# Mutating a minibinder against a Marinomonas outer membrane protein

The target is a TIGR04219 family outer membrane beta-barrel protein from Marinomonas.

Target sequence: MKSIKTAFALSTVLLASAAHADFLGANAEAGFFDGDDGSATYASVDVQHPIPLIPNARLDVWDFESDPSGTEISHLDLTGYYGVGLLWLGIEGGITLRNLDITRGNTEESESIPMLFLSASLGIPGTGITLAAESKNISSFSDVTITDQSFKVQYQPLPIVGVEVGYRSIDQKTKVFGNYDYDGYFVGVTIDI

Starting binder, an 84-residue minibinder: DHMTKEERYLVRLMALIFTVFSIVTGEPKLNEILALLKRIRHAARKGDFDEVIRLIDQIIPLASDRNKPYFELFKKIVEEMKNQ

Folding the sequences together gives this model.
């Protein structure tokens, strides 16, 4: 009962967010991540511009907590990108600016990190299924190195609402906390406006 | 007065969605609202319904007239979780 009520509330907030945004061709996502070391929640809005010379934009937010250590890792990512499609295949590239915040106990590290964004997707004709992989990475910017990779299967049999499941792996090295690597599975809902 | 693990996740997720929502709708007091939403996620991790509710109450007067009802709905949802 509470889970159904909360799912309705979440859908309402996602729909209200989409309805109040002045975007054309928007997609929103939200969900949960479950990894070996901890858990996360995530939300995103992706806007694709119909004019090819104007870059597309995506906003991603991520909030992870480690169960054993109590380490908290938050991202706010702003990505500007372009893409090309070849029949059932899509390829995207751009730049992500990540606002990274890591906290453990009374120690906090905050970084603003540019990263290379790459994505490939494959739509399976007639099924409503899309396979997608993406990577956000940077080698040694202000002593920060990040490799953030994911793969997902999205199922959208109807024009507006879909679901996704996937796997995300984040390997990172930062100044204060050093290496912190984690991976896991995620499940979420999508709204395609 | 203690949140279940599922409730903690759901409040954290709702706070994160409101982060996206506040950014894309261009809240004039965005930095203050985002700071309070971060504190809500911390309170939810600790299972503290009353602190989550208090923090939402601090957001409501900062929010634009357009978005105030959504934050009030957020508060109502958390209050229902607490009383169930």
């Amino acid at each position: 009962m509470k889970s159904i009520k909360t799912a309705f509330a979440l859908s309402t907030v996602l729909l209200a967010s989409a309805a109040h945004a002045d975007f054309l061709g928007a997609n929103a996502e939200a969900g949960f991540f479950d990894g070996d070391d901890g858990s996360a929640t995530y939300a995103s809005v992706d806007v694709q511009h119909p004019i090819p010379l104007i870059p597309n934009a995506r906003l991603d937010v991520w909030d992870f907590e480690s169960d054993p250590s109590g380490t908290e890792i938050s991202h706010l990512d702003l990505t500007g990108y372009y893409g090309v499609g070849l029949l059932w295949l899509g390829i995207e590239g751009g730049i992500t600016l990540r606002n990274l915040d890591i906290t453990r106990g009374n120690t906090e590290e905050s970084e603003s990190i540019p990263m290379l964004f790459l994505s490939a997707s494959l739509g399976i004709p007639g099924t409503g299924i899309t396979l997608a992989a993406e990577s956000k990475n940077i080698s040694s910017f202000s002593d920060v190195t990040i490799t953030d990779q994911s793969f997902k299967v999205q199922y959208q049999p109807l024009p507006i609402v879909g679901v996704e499941v996937g796997y995300r792996s984040i390997d990172q090295k930062t100044k204060v906390f050093g290496n912190y690597d984690y991976d896991g599975y995620f499940v979420g809902v999508t709204i395609d406006i | 007065d203690h949140m279940t693990k599922e409730e903690r996740y759901l409040v954290r997720l709702m706070a994160l969605i409101f982060t996206v929502f506040s950014i894309v709708t261009g809240e004039p007091k965005l930095n203050e609202i985002l700071a309070l939403l971060k504190r809500i996620r911390h309170a939810a991790r600790k299972g503290d319904f009353d602190e989550v509710i208090r923090l939402i109450d601090q957001i409501i007067p900062l929010a634009s007239d357009r978005n105030k009802p959504y934050f009030e709905l957020f508060k109502k949802i958390v209050e229902e979780m607490k009383n169930q």

All structures and outcomes described here are computed predictions, and none has been tested by experiment.

## Arg66Met

The starting design is the first template, against which mutants are judged until one replaces it. Its Arg66 sits in a loop and only grazes target Ala21. With methionine here, predicted affinity decreases. Met66 brushes target His20, and binder Ile23 gains a contact with target Leu76. These small changes do not explain the result, and the template keeps arginine.

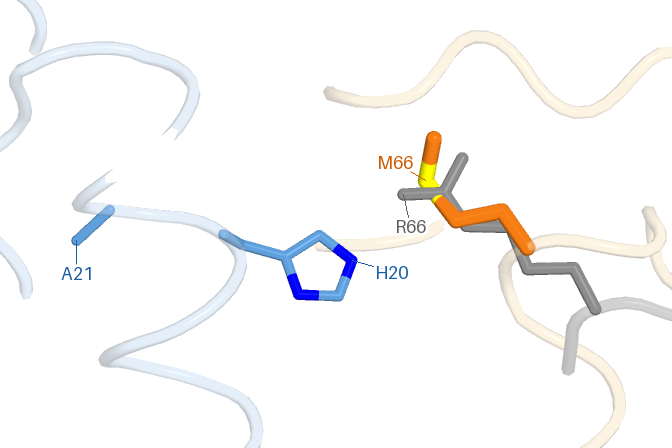
Arg66Met near target His20 and Ala21, with the old side chain in gray, the new one in orange and target residues in blue. Only one of the repeated predictions is pictured each time, with dashes for its possible hydrogen bonds; the text goes by what most predictions agree on, which may be fewer bonds.

## Leu13Gly

Leu13, in the binder's first helix, packs against Phe32 and Thr41 on the target's strands. The glycine mutant is expected to be a weaker binder and is set aside. Gly13 makes only faint contact with Thr41. Removing the side chain probably leaves a hollow at the interface, and glycine may also loosen the helix.

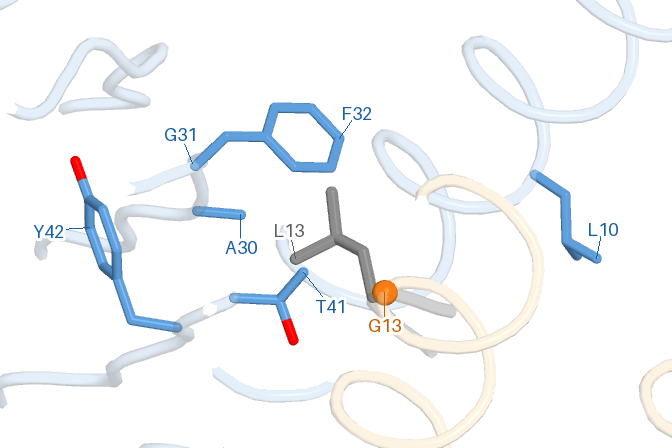
Leu13Gly with target Ala30, Gly31, Phe32 and Thr41.

## Glu80Asp

Glu80 lies in the binder's fourth helix and has no lasting contact with the target. Shortening it to aspartate leaves predicted affinity about the same. Asp80 just reaches target Ser3, and a swap that preserves charge at the rim plausibly matters little. The template is unchanged.

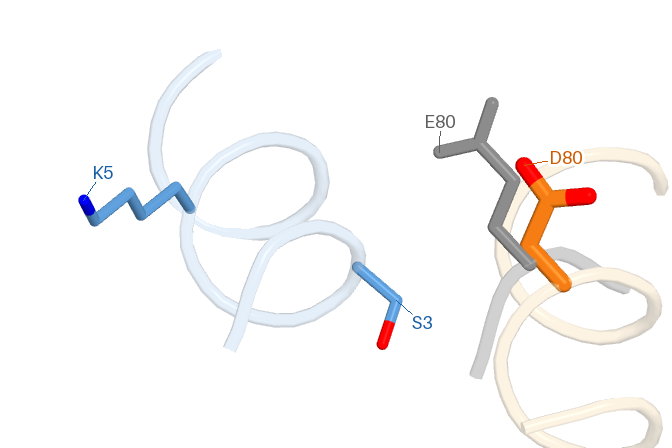
Glu80Asp beside target Ser3 and Lys5.

## Tyr70Met

Tyr70, also in the fourth helix, makes no consistent contact with the target in this template. The methionine mutant ranks worse and is not kept. Met70 lightly touches target Ser17 and His20, and the binder shifts its position. The aromatic ring may help to seat the binder, though the contacts do not show how.

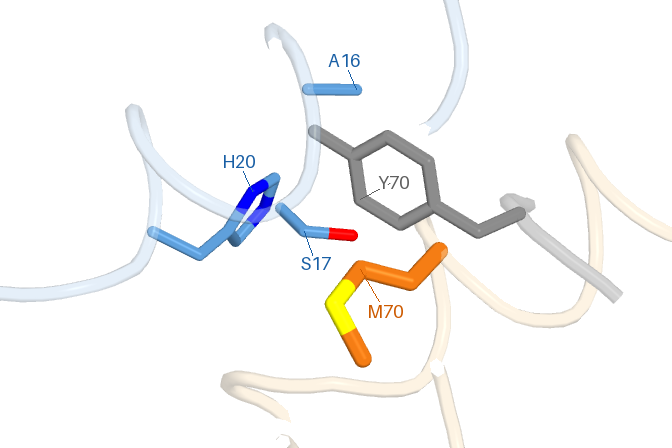
Tyr70Met near target Ala16, Ser17 and His20.

## Ile17Arg

Ile17, in the first helix, rests against Leu14 of the target's helix and Ala30 of a target strand. Arginine is predicted to diminish binding severely, so isoleucine stays. The mutant cannot be placed on the target with confidence. A long, charged side chain is probably a poor fit between these nonpolar residues, where burying a charge would be costly.

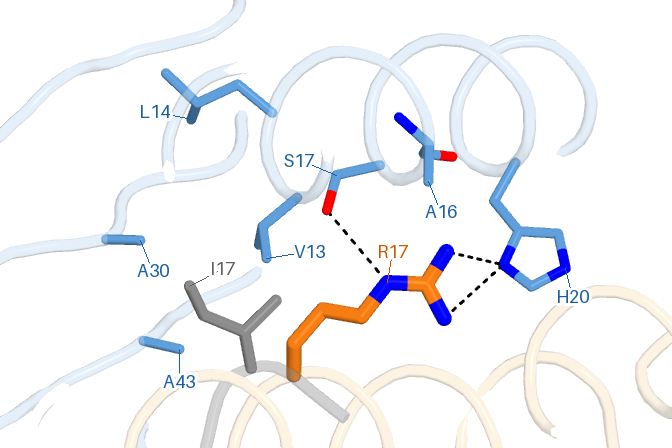
Ile17Arg among target residues including Leu14, Ser17, Ala30 and Ala43.

## Arg12Tyr

From the first helix, Arg12 forms a hydrogen bond to the backbone of target Asp63. Predicted affinity decreases sharply with tyrosine, and the mutation is dropped. No reliable binding arrangement emerges. A rigid, neutral ring likely cannot replace arginine's flexible reach, its hydrogen bond donors or its positive charge near the acidic Asp63 and Glu65 of the target.

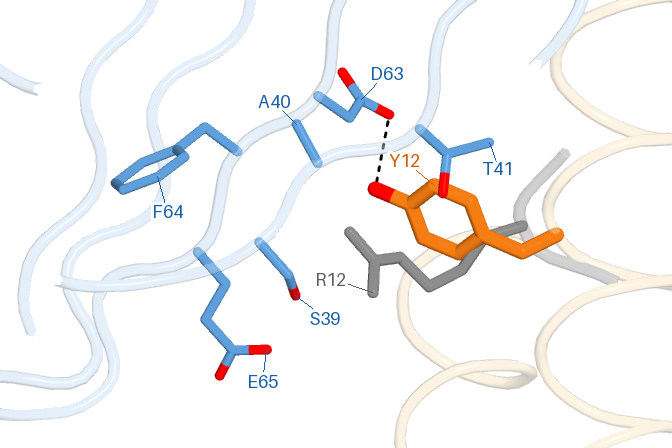
Arg12Tyr with target Ser39, Thr41, Asp63 and Glu65.

## Lys38Met

Lys38, in the binder's second helix, forms salt bridges with target Asp101 and Glu108. The methionine mutant is expected to be a weaker binder. Met38 merely skims Asp101, and binder Arg45 also loses its salt bridge to target Glu65. Since methionine is similar in length to lysine, the missing charge is the likely cause. Lysine is retained.

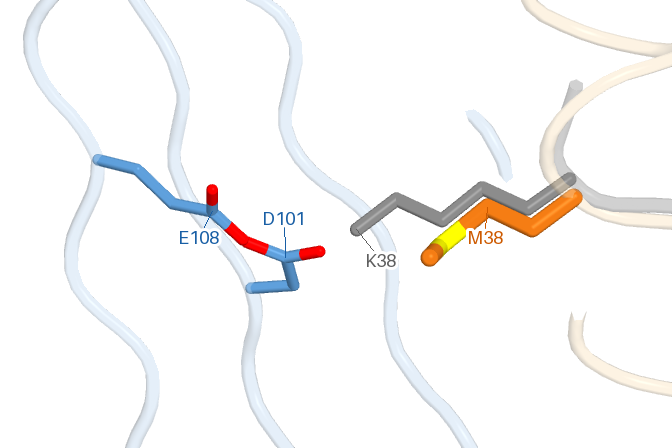
Lys38Met facing target Asp101 and Glu108.

## Phe21Lys

Phe21, in the first helix, lies against Ser17 of the target's helix. Lysine is predicted to boost binding, and this mutant becomes the template. Lys21 has only a glancing contact with Ser17, so no new interaction accounts for the gain. A slender, flexible side chain may leave more room for the target's helix than the ring does.

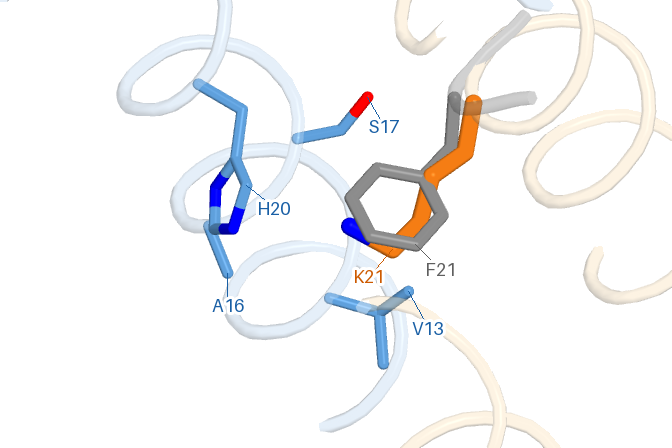
Phe21Lys beside target Val13, Ala16, Ser17 and His20.

## Leu10Arg

Binder Leu10, in the first helix, packs against target Phe32. The arginine mutant ranks worse than the Phe21Lys template and is discarded. Arg10 instead lies against target Thr6 and hydrogen bonds to it, while binder Tyr9 picks up a hydrogen bond to target Ser39. These polar contacts apparently fail to repay the loss of hydrophobic packing.

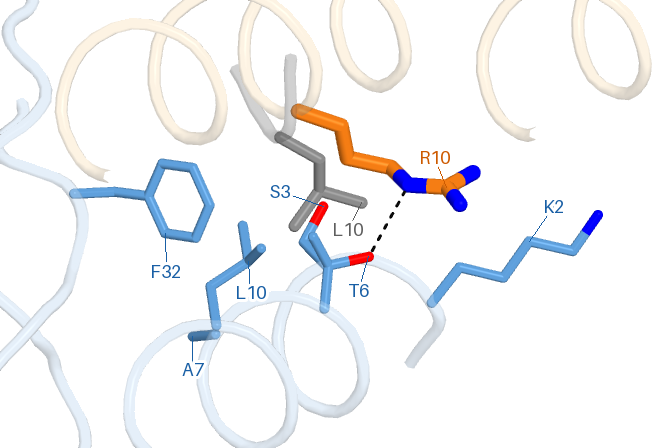
Leu10Arg with target Thr6, Ala7, Leu10 and Phe32.

## Val20Asn

Val20, in the first helix, nestles among Ala43, Val45, Leu59 and Val61 on the target's strands. Asparagine is expected to make a far weaker binder, and valine remains.

Asn20 still touches Leu59 and Val61 and hydrogen bonds to the backbone of Ala43, but the binder moves. Its Met14 loses target Leu10, while its Tyr9 gains a hydrogen bond to target Ser39. Stripping water from an amide in such a greasy patch probably costs more than the new bonds return.

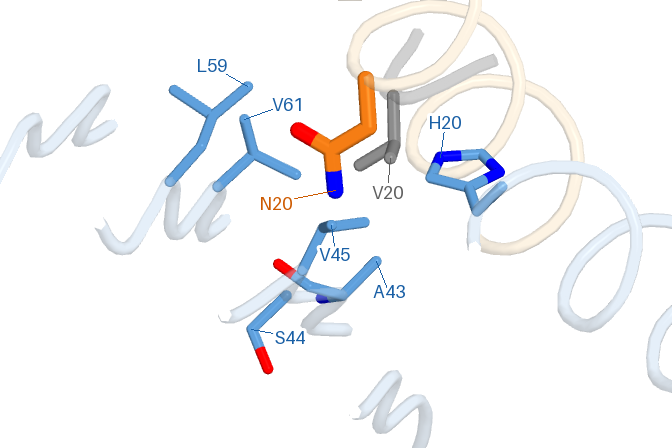
Val20Asn among target Ala43, Val45, Leu59 and Val61.

## Leu16Val

Leu16, in the first helix, spans target Thr41, Tyr42, Val61, Trp62 and Asp63. Predicted affinity increases with the smaller valine, and the template becomes Leu16Val/Phe21Lys.

Val16 keeps Thr41, Tyr42 and Val61, gives up Trp62 and Asp63, and adds Ala43. Binder Arg12 now hydrogen bonds to the backbone of target Ser39, packs against target Thr41 and bonds to that threonine through its own backbone. The shorter side chain may let the helix settle closer to the sheet.

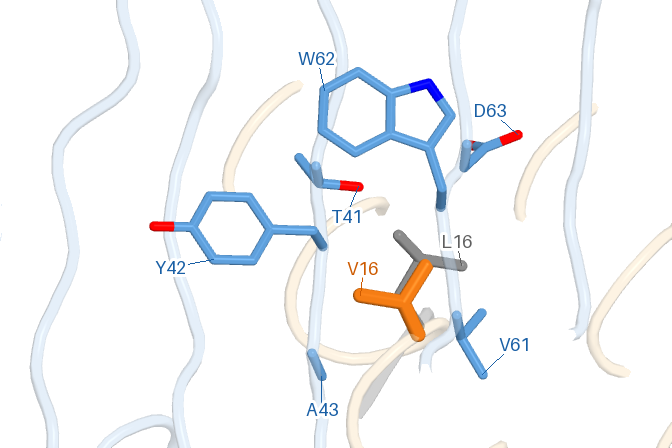
Leu16Val over target Thr41, Tyr42, Ala43, Val61, Trp62 and Asp63.

## Tyr70Arg

In the current template, Tyr70 leans on Leu14 and Ser17 of the target's helix. Arginine is predicted to diminish binding and is not carried forward. Arg70 forms a salt bridge with target Asp22, but binder Met14 loses target Leu10, and binder Ile17 loses target Ser11 and Leu14. Together with the methionine result, this suggests that the ring supports the fit in a way that a flexible chain does not.

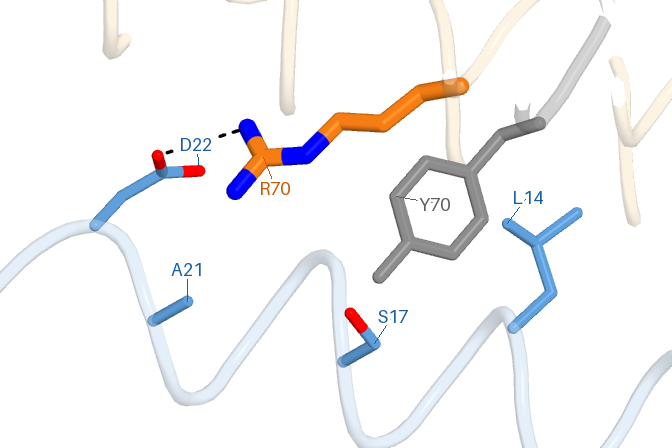
Tyr70Arg with target Leu14, Ser17, Ala21 and Asp22.

## Leu13Gly on the Leu16Val/Phe21Lys template

Leu13 now covers target Ala30 and Gly31 as well as Phe32 and Thr41. The glycine mutant again ranks worse, so leucine stays. Only a faint touch on Thr41 survives at this position, and binder Arg12, Met14 and Val20 lose their packing against target Thr41, Leu10 and Ser44, respectively. Leucine appears both to fill space and to steady the surrounding helix.

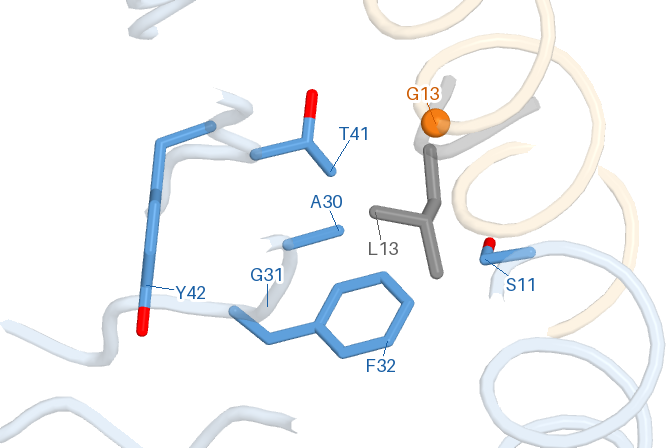
Leu13Gly with target Ser11, Ala30, Gly31, Phe32 and Thr41.

## Leu73Val

Leu73, in the fourth helix, contacts target Leu10. The valine mutant ranks about level with the template, which stands. Val73 keeps that contact, while binder Tyr9 gains a hydrogen bond to target Ser39 and binder Val20 loses target Ser44. Either aliphatic side chain seems sufficient here.

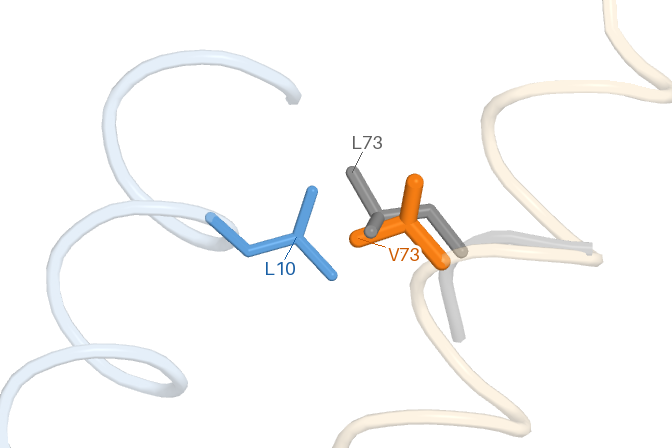
Leu73Val against target Leu10.

## Val16Trp

Val16 fits against target Thr41, Tyr42, Ala43 and Val61. With tryptophan, predicted affinity decreases steeply, and the mutant is rejected. Its position on the target becomes uncertain. Valine outranks leucine here and tryptophan falls far behind, which suggests a tight space where a large ring would push the helix off the sheet.

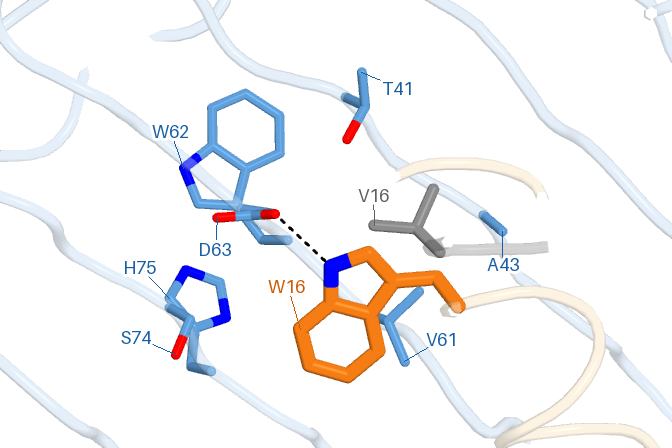
Val16Trp among target Thr41, Ala43, Val61, Trp62 and Asp63.

## Ile17Trp

Ile17 now sits between Ser11, Leu14 and Leu15 of the target's helix and Ala30 of its sheet. The tryptophan mutant is expected to be a weaker binder and is not adopted.

Trp17 keeps Leu14, reaches Ala18 and Ala28, and hydrogen bonds to Ser17. Binder Leu10 trades target Ile4 and Ala7 for target Thr6 and Leu10, and binder Phe18 trades target Leu14 for Val13. The ring seems to disturb how the helices meet. As with arginine, a larger side chain appears to fit less well than compact isoleucine.

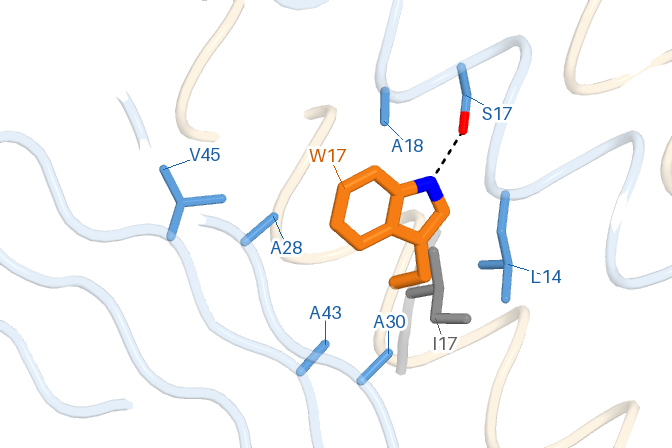
Ile17Trp with target Leu14, Ser17, Ala18, Ala28 and Ala30.

## Glu80Asp on the Leu16Val/Phe21Lys template

Glu80 now lightly brushes target Ser3. Aspartate once more leaves predicted affinity essentially unchanged, and the template keeps glutamate. Asp80 grazes target Lys5 instead, consistent with a peripheral position where the length of the acid counts for little.

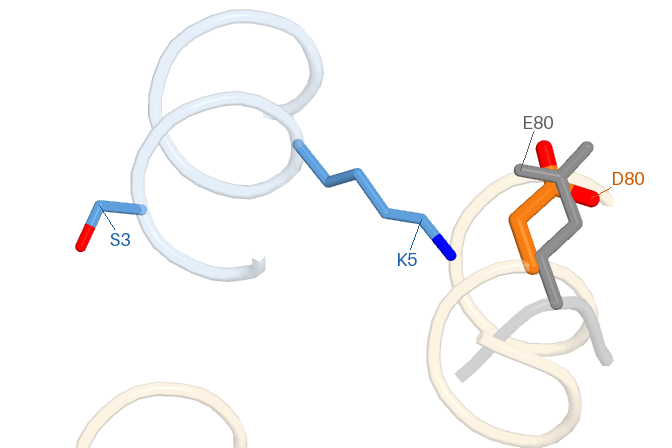
Glu80Asp near target Ser3 and Lys5.

## Tyr9Met

Tyr9, in the first helix, packs against target Phe32 and Ser39. Methionine is predicted to boost binding, and the mutation joins the template. Met9 touches the same residues, so the contacts alone do not explain the gain. Its flexible, nonpolar chain may mold to Phe32 more readily than tyrosine does.

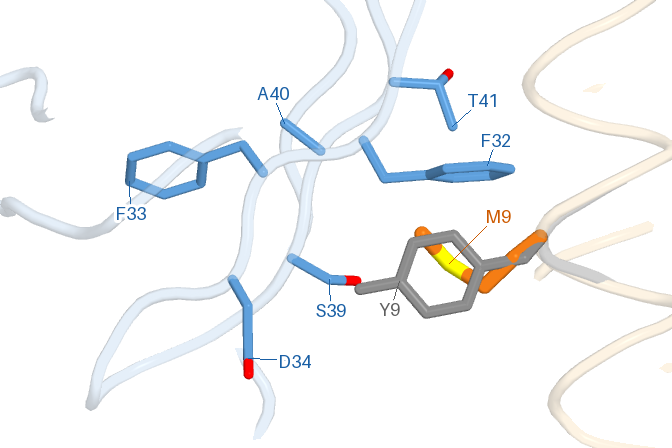
Tyr9Met with target Phe32, Ser39 and Thr41.

## Tyr9Met/Leu16Val/Phe21Lys

This mutant is the best design overall. It ranks far better than the starting design, and its interface is predicted with confidence.

Final binder: DHMTKEERMLVRLMAVIFTVKSIVTGEPKLNEILALLKRIRHAARKGDFDEVIRLIDQIIPLASDRNKPYFELFKKIVEEMKNQ

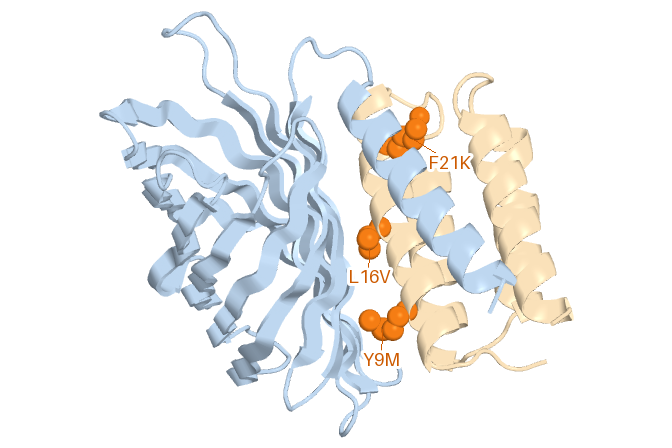
The final complex, with the target in pale blue, the binder in pale orange and the side chains that differ from the start as orange spheres.

## What the predictions favor

The binder's first helix carries the core of the modelled interface, lying against both the target's sheet and its N-terminal helix. The predictions favor aliphatic side chains along this face: methionine at 9 against target Phe32, leucine at 10 against the target's helix, leucine at 13 over target Ala30 to Phe32, and isoleucine at 17 between helix and sheet. Small valines suit positions 16 and 20, around target Val61. At 21, lysine is preferred to phenylalanine, and in the final model it lies along target Leu14, Ser17 and Ala18.

Positive charge is favored opposite the target's acidic residues. Binder Arg12 bonds to target Ser39, Thr41 and Asp63, and binder Lys38 pairs with target Asp101 and Glu108. Binder Arg41, His42 and Arg45 engage the patch formed by target Asp63, Glu65 and Glu72, although their roles are not tested by mutation. Arginine is also preferred to methionine at 66, where it pairs with target Asp22 in the final model. In the fourth helix, tyrosine is favored at 70, while 73 and 80 tolerate conservative shortening.

The predictions argue against charged or polar residues at 10, 17 and 20, tryptophan at 16 or 17, glycine at 13, and giving up the basic side chains at 12 and 38. A new hydrogen bond or salt bridge does not rescue the mutants that disturb the hydrophobic packing, so the predictions favor a close nonpolar fit first, with complementary charges beside it.